Client: The target is a cytochrome c domain-containing protein from Planctomycetota: MVNVKRTIAYHAFFLAFFSLCSGFSSVSGQEGEEVNPKKLFEYHCATCHGEDGNGTKRGHELKVPNLTDPEWQSTKKDEEILNSITNGKNKMPRWSDKLKPVEIRVLAGYVRKLVLKKRP

The starting minibinder is: SELEEEFEELKDMAYEAEEEEMITPFLELVRLRRRVRKDPSPKNKRELREAMIAFQVKIEAVENQ

Predicted complex (target, then binder):
Amino acid sequence: MVNVKRTIAYHAFFLAFFSLCSGFSSVSGQEGEEVNPKKLFEYHCATCHGEDGNGTKRGHELKVPNLTDPEWQSTKKDEEILNSITNGKNKMPRWSDKLKPVEIRVLAGYVRKLVLKKRP
Amino acid sequence: SELEEEFEELKDMAYEAEEEEMITPFLELVRLRRRVRKDPSPKNKRELREAMIAFQVKIEAVENQ
Repeated sequence: MVNVKRTIAYHAFFLAFFSLCSGFSSVSGQEGEEVNPKKLFEYHCATCHGEDGNGTKRGHELKVPNLTDPEWQSTKKDEEILNSITNGKNKMPRWSDKLKPVEIRVLAGYVRKLVLKKRP
Repeated sequence: SELEEEFEELKDMAYEAEEEEMITPFLELVRLRRRVRKDPSPKNKRELREAMIAFQVKIEAVENQ
């Protein structure tokens, strides 16, 4: 039975930690994927929603919401925004066929951020 | 009104801070303001005022980071 001692406040110096304490496979430091939400939004969404989320002429004809409007945003739960992108809504297409789940989540977060970037 | 003026100041602070963690509290303020506009009862006004105080505390903490 191996006793594992933990120092409470800090491990002042851990050269032995850097030499890996015997367990080889306990660290899985994978580089996070670089997803550019602005480019995803501009490429897939801006035709109707506009580059700033305010809507285009085409988007207004399709009655898309103004994504920068805090009144509209306050009526939507995070899950509703995510679901609309994933499965589509009204005349907005379903994106689960063309985008990875991580890209859809990043887009949903980007849409949320538009509410604080509406300054003229 | 006094509540509306204070709300507008906090809204300006939220746009100035432009911090992701302020988005959810800001949207809650928007919901509560809409409720007061529809029904300006003392209960609804108190809830908005309390949320505005909490929002100000949070946004000042964010600005001091």

Consultant: All the structures and binding outcomes here are computed predictions, and none has been measured.

Client: The binder's Leu27, in helix 2, rests against the target's Gln73, Ser74 and Arg112. I'd welcome your opinion on whether Leu27Phe pushes predicted affinity up or down.

Consultant: Down. The mutant has no reliable placement on the target. An aromatic ring is probably too bulky or rigid for the space leucine fills.

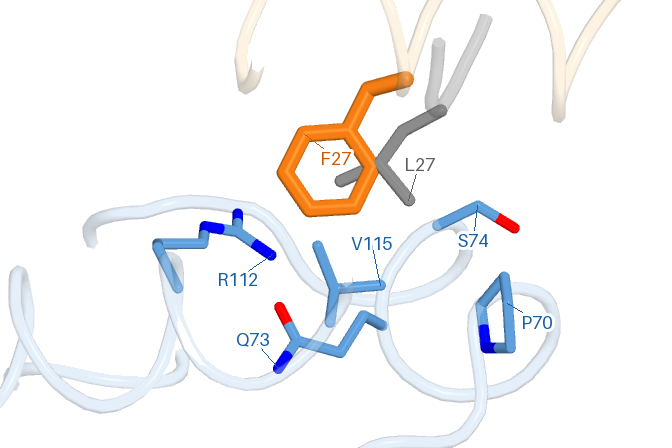
Leu27Phe, with the old side chain gray, the new one orange, and target residues including Gln73, Ser74 and Arg112 blue. Throughout, dashed lines are the polar contacts of just the one model drawn; the text counts only contacts that most of the models share.

Client: Val30, a turn along the same helix, touches the target's Pro70, Glu71 and Ser74. Should I expect Val30Arg to leave binding intact, or change it?

Consultant: Expect it to change, much for the worse. No trustworthy complex emerges. Arginine could in principle pair with target Glu71, but it is probably too long for this close-fitting spot.

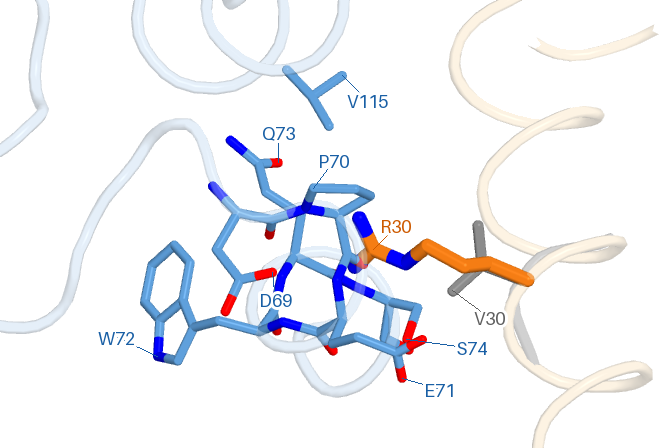
Val30Arg laid onto the earlier design's pose, with target residues including Pro70, Glu71 and Ser74.

Client: Its neighbour Arg31 leans on the target's Ser74 and hydrogen-bonds to that residue's backbone. Give a verdict on Arg31Lys: tighter, looser, or the same predicted binding?

Consultant: Much looser, and the binder's placement becomes uncertain. Lysine keeps the positive charge, so charge alone seems insufficient. Arginine's reach or its flat guanidinium group may matter.

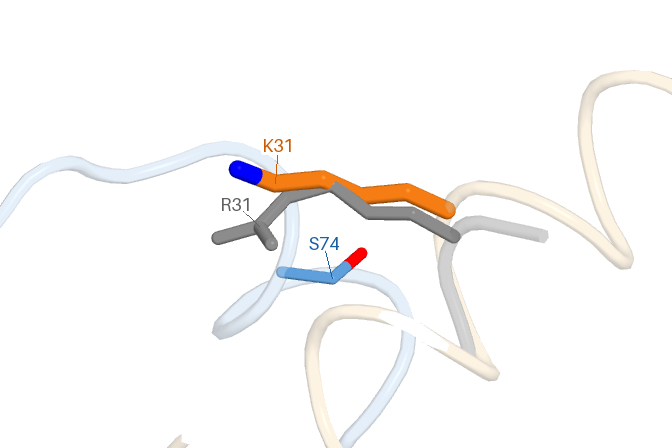
Arg31Lys beside the target's Ser74.

Client: Ala14, in binder helix 1, only grazes the target's Leu116. What verdict would you give Ala14Glu?

Consultant: Very unfavourable; predicted binding drops sharply, with no dependable bound arrangement. A carboxylate next to a hydrophobic leucine would probably give up water without gaining a partner.

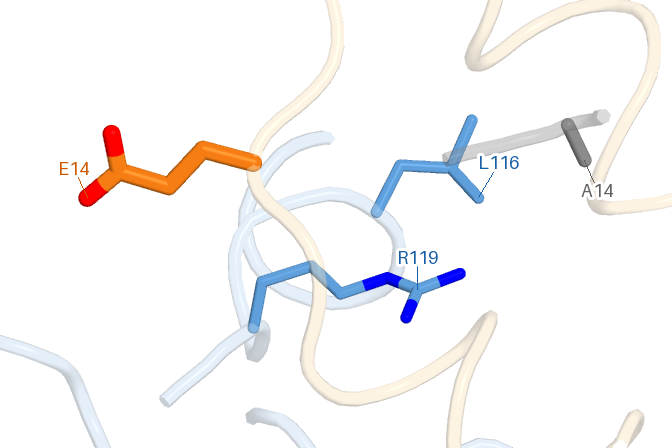
Ala14Glu laid onto the earlier design's pose, with the target's Leu116 and Arg119.

Client: I only have budget for mutants predicted to improve binding. Does Arg31Glu, which reverses the charge of the binder residue contacting target Ser74, qualify?

Consultant: It doesn't; predicted binding falls a long way, and the docking is unreliable. Glutamate cannot donate a hydrogen bond to the target backbone, and the target's Glu71 may repel it.

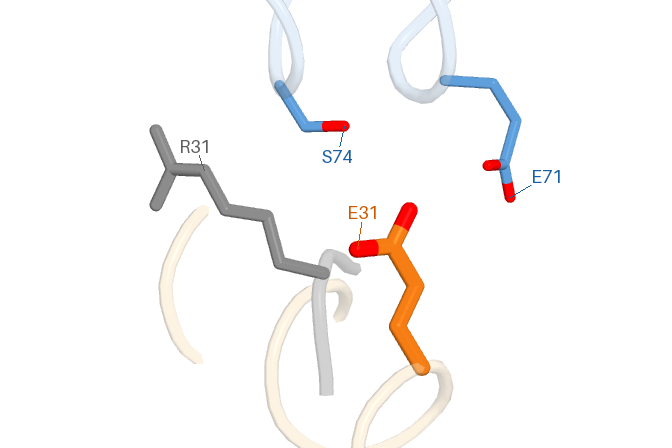
Arg31Glu laid onto the earlier design's pose, with the target's Glu71 and Ser74.

Client: Arg31Gln puts a neutral amide at that same contact with target Ser74. Is it predicted to be a gain-of-affinity substitution?

Consultant: No, it greatly reduces predicted affinity, again leaving no convincing complex. Glutamine can donate hydrogen bonds but is shorter than arginine. As lysine and glutamate also do poorly, the starting design seems to depend on something particular to arginine.

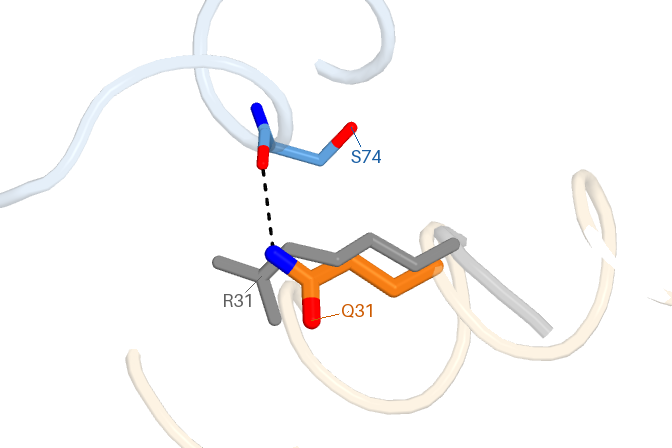
Arg31Gln beside the target's Ser74.

Client: Back to the binder's Val30, against target Pro70, Glu71 and Ser74. In your opinion, does Val30Glu push predicted affinity up or down?

Consultant: Down. Glutamate touches the same residues, but brings its negative charge close to target Glu71. Among other shifts, the binder's Arg34 still touches Glu71 but loses its salt bridge to it. Repulsion is a likely cause, and since arginine also fares badly, position 30 appears to suit something compact and uncharged.

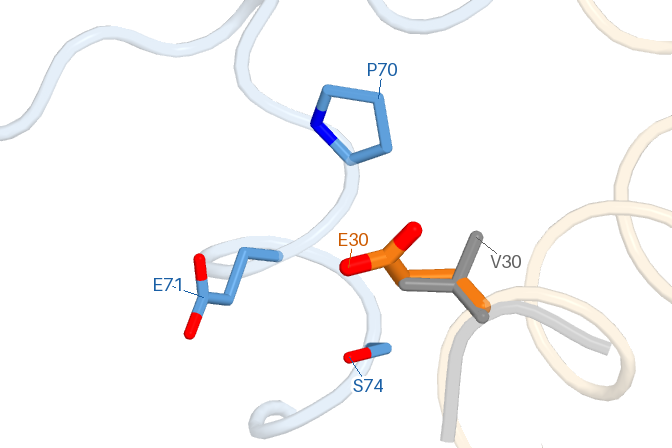
Val30Glu with the target's Pro70, Glu71 and Ser74.

Client: Glu18, in the loop after binder helix 1, lies against the target's Lys117 and forms a salt bridge with it. Should I expect Glu18Gln to leave binding intact, or change it?

Consultant: Expect a change for the better, making this the running best. Gln18 leaves Lys117, touches target Leu116 and hydrogen-bonds to its backbone. An amide can donate a hydrogen bond where a carboxylate cannot, which may be worth more than the salt bridge. The binder's Arg31 also loses its contacts with target Ser74, so those contacts may not fully explain its earlier sensitivity.

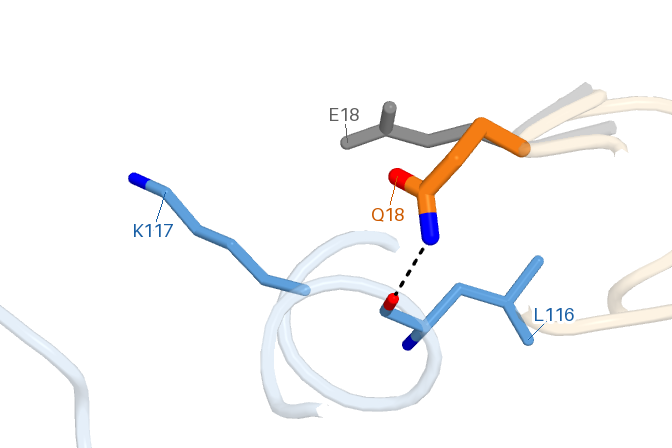
Glu18Gln with the target's Leu116 and Lys117.

Client: With Gln18 carried forward, take Lys38 in binder helix 2, which makes no lasting contact with the target. Is predicted binding with Lys38Glu tighter, looser, or the same?

Consultant: About the same. Glu38 also stays clear of the target, which probably explains the tolerance. The binder's Arg31 regains its hydrogen bond to target Ser74 without evident benefit, and the running best keeps Lys38.

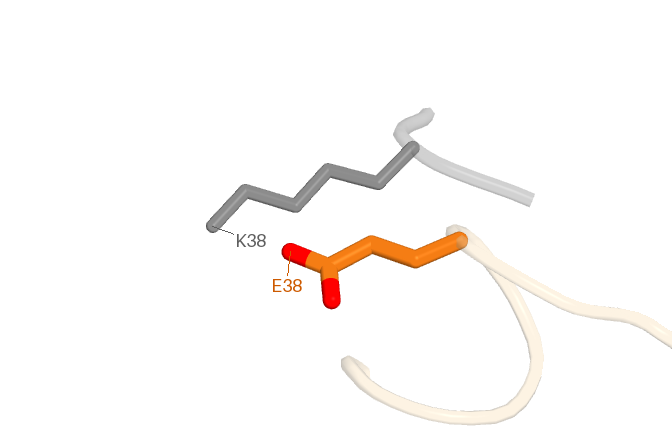
Lys38Glu, with no target residue close enough to be drawn.

Client: The binder's Ala14 still just brushes target Leu116. What verdict would you give Ala14Phe?

Consultant: Favourable; predicted binding goes up, and Phe14 joins Gln18 in the running best. The ring settles against Leu116, while the binder's Tyr15 gives up its contact there and its Ile23 gains one with target Arg112. Given the result with glutamate, the likely benefit is covering the leucine with nonpolar surface.

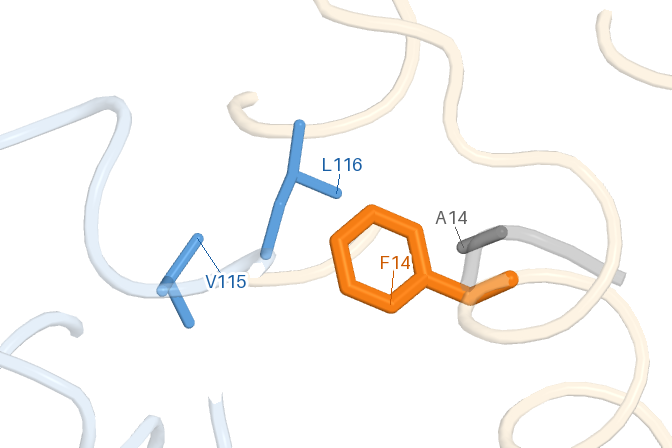
Ala14Phe with the target's Val115 and Leu116.

Client: Arg46, in binder helix 3, has no consistent partner on the target. Does Arg46Gln qualify for my improvements-only budget?

Consultant: It doesn't; predicted binding is essentially flat. Glutamine finds no partner either, so this position probably has little bearing on the interface.

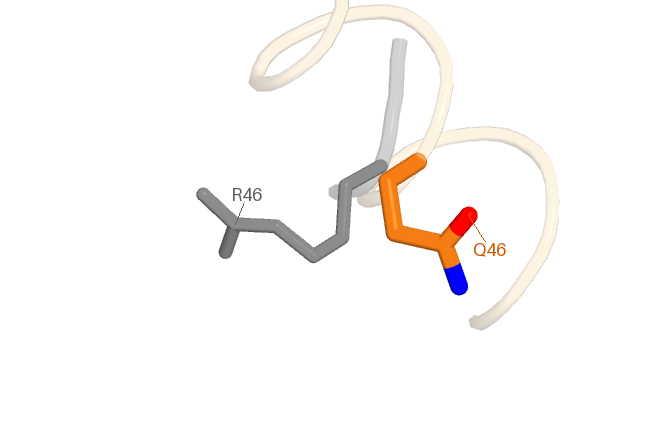
Arg46Gln, with no target residue near enough to show.

Client: In the running best, Phe26 of helix 2 sits against the target's Pro70. Is Phe26Ile predicted to be a gain-of-affinity substitution?

Consultant: No, it reduces predicted affinity severely, and the binder can no longer be placed with confidence. Aromatic faces stack well on proline rings, and a branched aliphatic side chain probably cannot reproduce that fit, despite being hydrophobic.

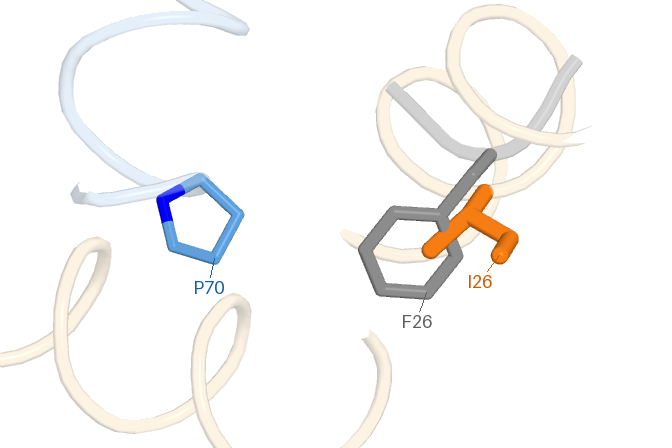
Phe26Ile laid onto the earlier design's pose, with the target's Pro70.

Client: Lys11, in binder helix 1, has no stable contact with the target. I'd welcome your view on whether Lys11Glu moves predicted affinity up or down.

Consultant: Up, so Glu11 joins Phe14 and Gln18 in the running best. It lies against the target's Arg119 and forms a salt bridge with it. The binder's Asp12 now pairs with Arg119 too, and its Tyr15 rests against that arginine. Reversing the charge seems to create an acidic patch that draws in the target's basic tail.

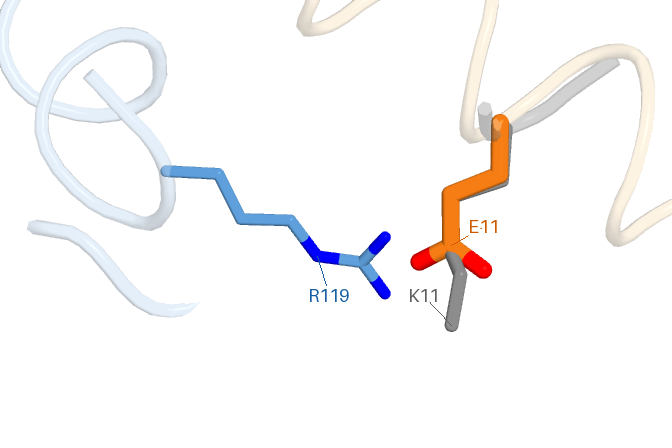
Lys11Glu with the target's Arg119.

Client: Arg33, in helix 2 of the running best, forms a salt bridge with target Glu71. Should I expect Arg33Pro to leave binding intact, or change it?

Consultant: Expect a large change for the worse. Pro33 holds no steady contact, and the binder is modelled in a different pose. Proline lacks the backbone hydrogen that a helix needs, so it probably distorts the helix carrying much of the interface.

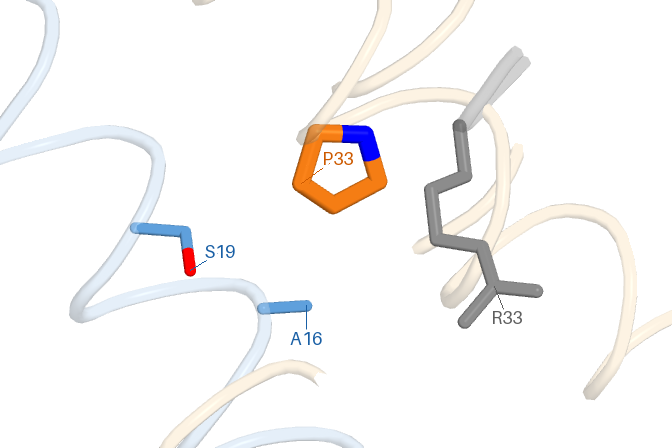
Arg33Pro with the old binder laid onto the new pose, showing the target's Ala16 and Ser19.

Client: Arg33Asn replaces the same partner of target Glu71. Your verdict on predicted binding: tighter, looser, or the same?

Consultant: About the same, so Arg33 stays. Asn33 doesn't engage the target, and the binder's Glu11 loses its hold on target Arg119, but the binder's Arg37 now pairs with Glu71 and may compensate. This suggests that proline's cost comes from the backbone more than from the missing salt bridge.

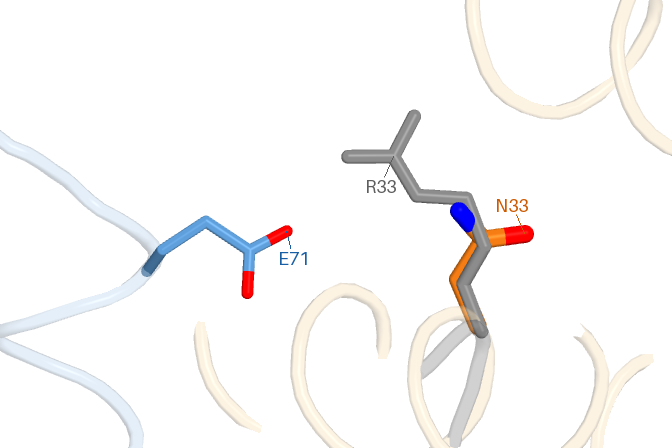
Arg33Asn with the target's Glu71.

Client: Tyr15, in binder helix 1, now lies along the target's Lys118 and Arg119. What verdict would you give Tyr15Asp?

Consultant: Unfavourable; predicted binding goes down. Asp15 makes no lasting contact, while the binder's Glu11 loses its packing against Arg119 and its Asp12 loses the salt bridge there. New contacts from binder Gln18 to target Leu116 and binder Arg37 to target Glu71 don't make up for it. Aspartate has a suitable charge, but is probably too short to replace the broad surface of the ring.

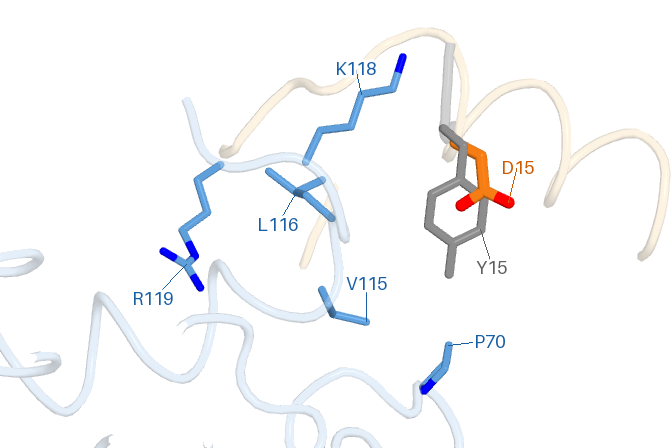
Tyr15Asp with target residues including Leu116, Lys118 and Arg119.

Client: Which design comes out best overall?

Consultant: Lys11Glu/Ala14Phe/Glu18Gln, which has a confidently modelled interface and is predicted to bind far better than the start. Its sequence is: SELEEEFEELEDMFYEAQEEEMITPFLELVRLRRRVRKDPSPKNKRELREAMIAFQVKIEAVENQ

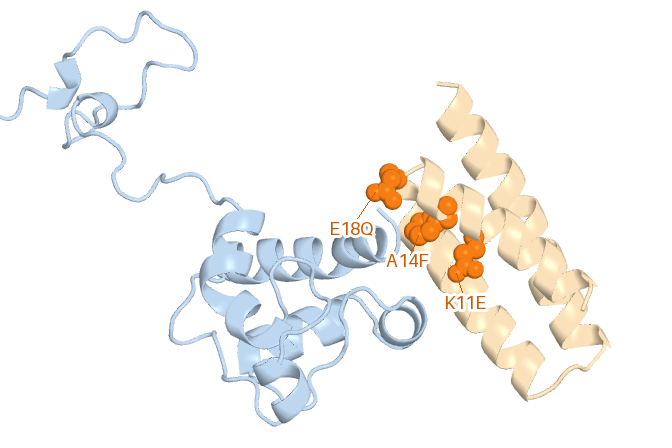
The whole final complex, with the target pale blue, the binder pale orange and the Lys11Glu/Ala14Phe/Glu18Gln side chains as orange spheres.

Client: What does this target want from a binder?

Consultant: The predictions favour an unbroken helix 2 fitted closely to the target's Pro70 to Ser74 stretch, with an aromatic ring at binder position 26, leucine at 27 and compact valine at 30. The binder's Arg33 and Arg34 pair with target Glu71, though asparagine is tolerated at 33. Arginine is best kept at 31, even though the final contacts don't explain why. The binder's Glu20 pairs with target Lys113, and its Ile23 nestles among target Arg112, Lys113, Val115 and Leu116, but no mutant tests those two binder positions.

On helix 1 and the following loop, the predictions favour acidic residues at 11 and 12 for target Arg119, a large nonpolar side chain at 14 for target Leu116, tyrosine at 15 against target Lys118 and Arg119, and an amide at 18 for the backbone of Leu116. They disfavour an acid at binder position 14 or 15, isoleucine at 26, phenylalanine at 27, either charge at 30 and proline at 33. The substitutions at 38 and 46, away from the target, make little predicted difference.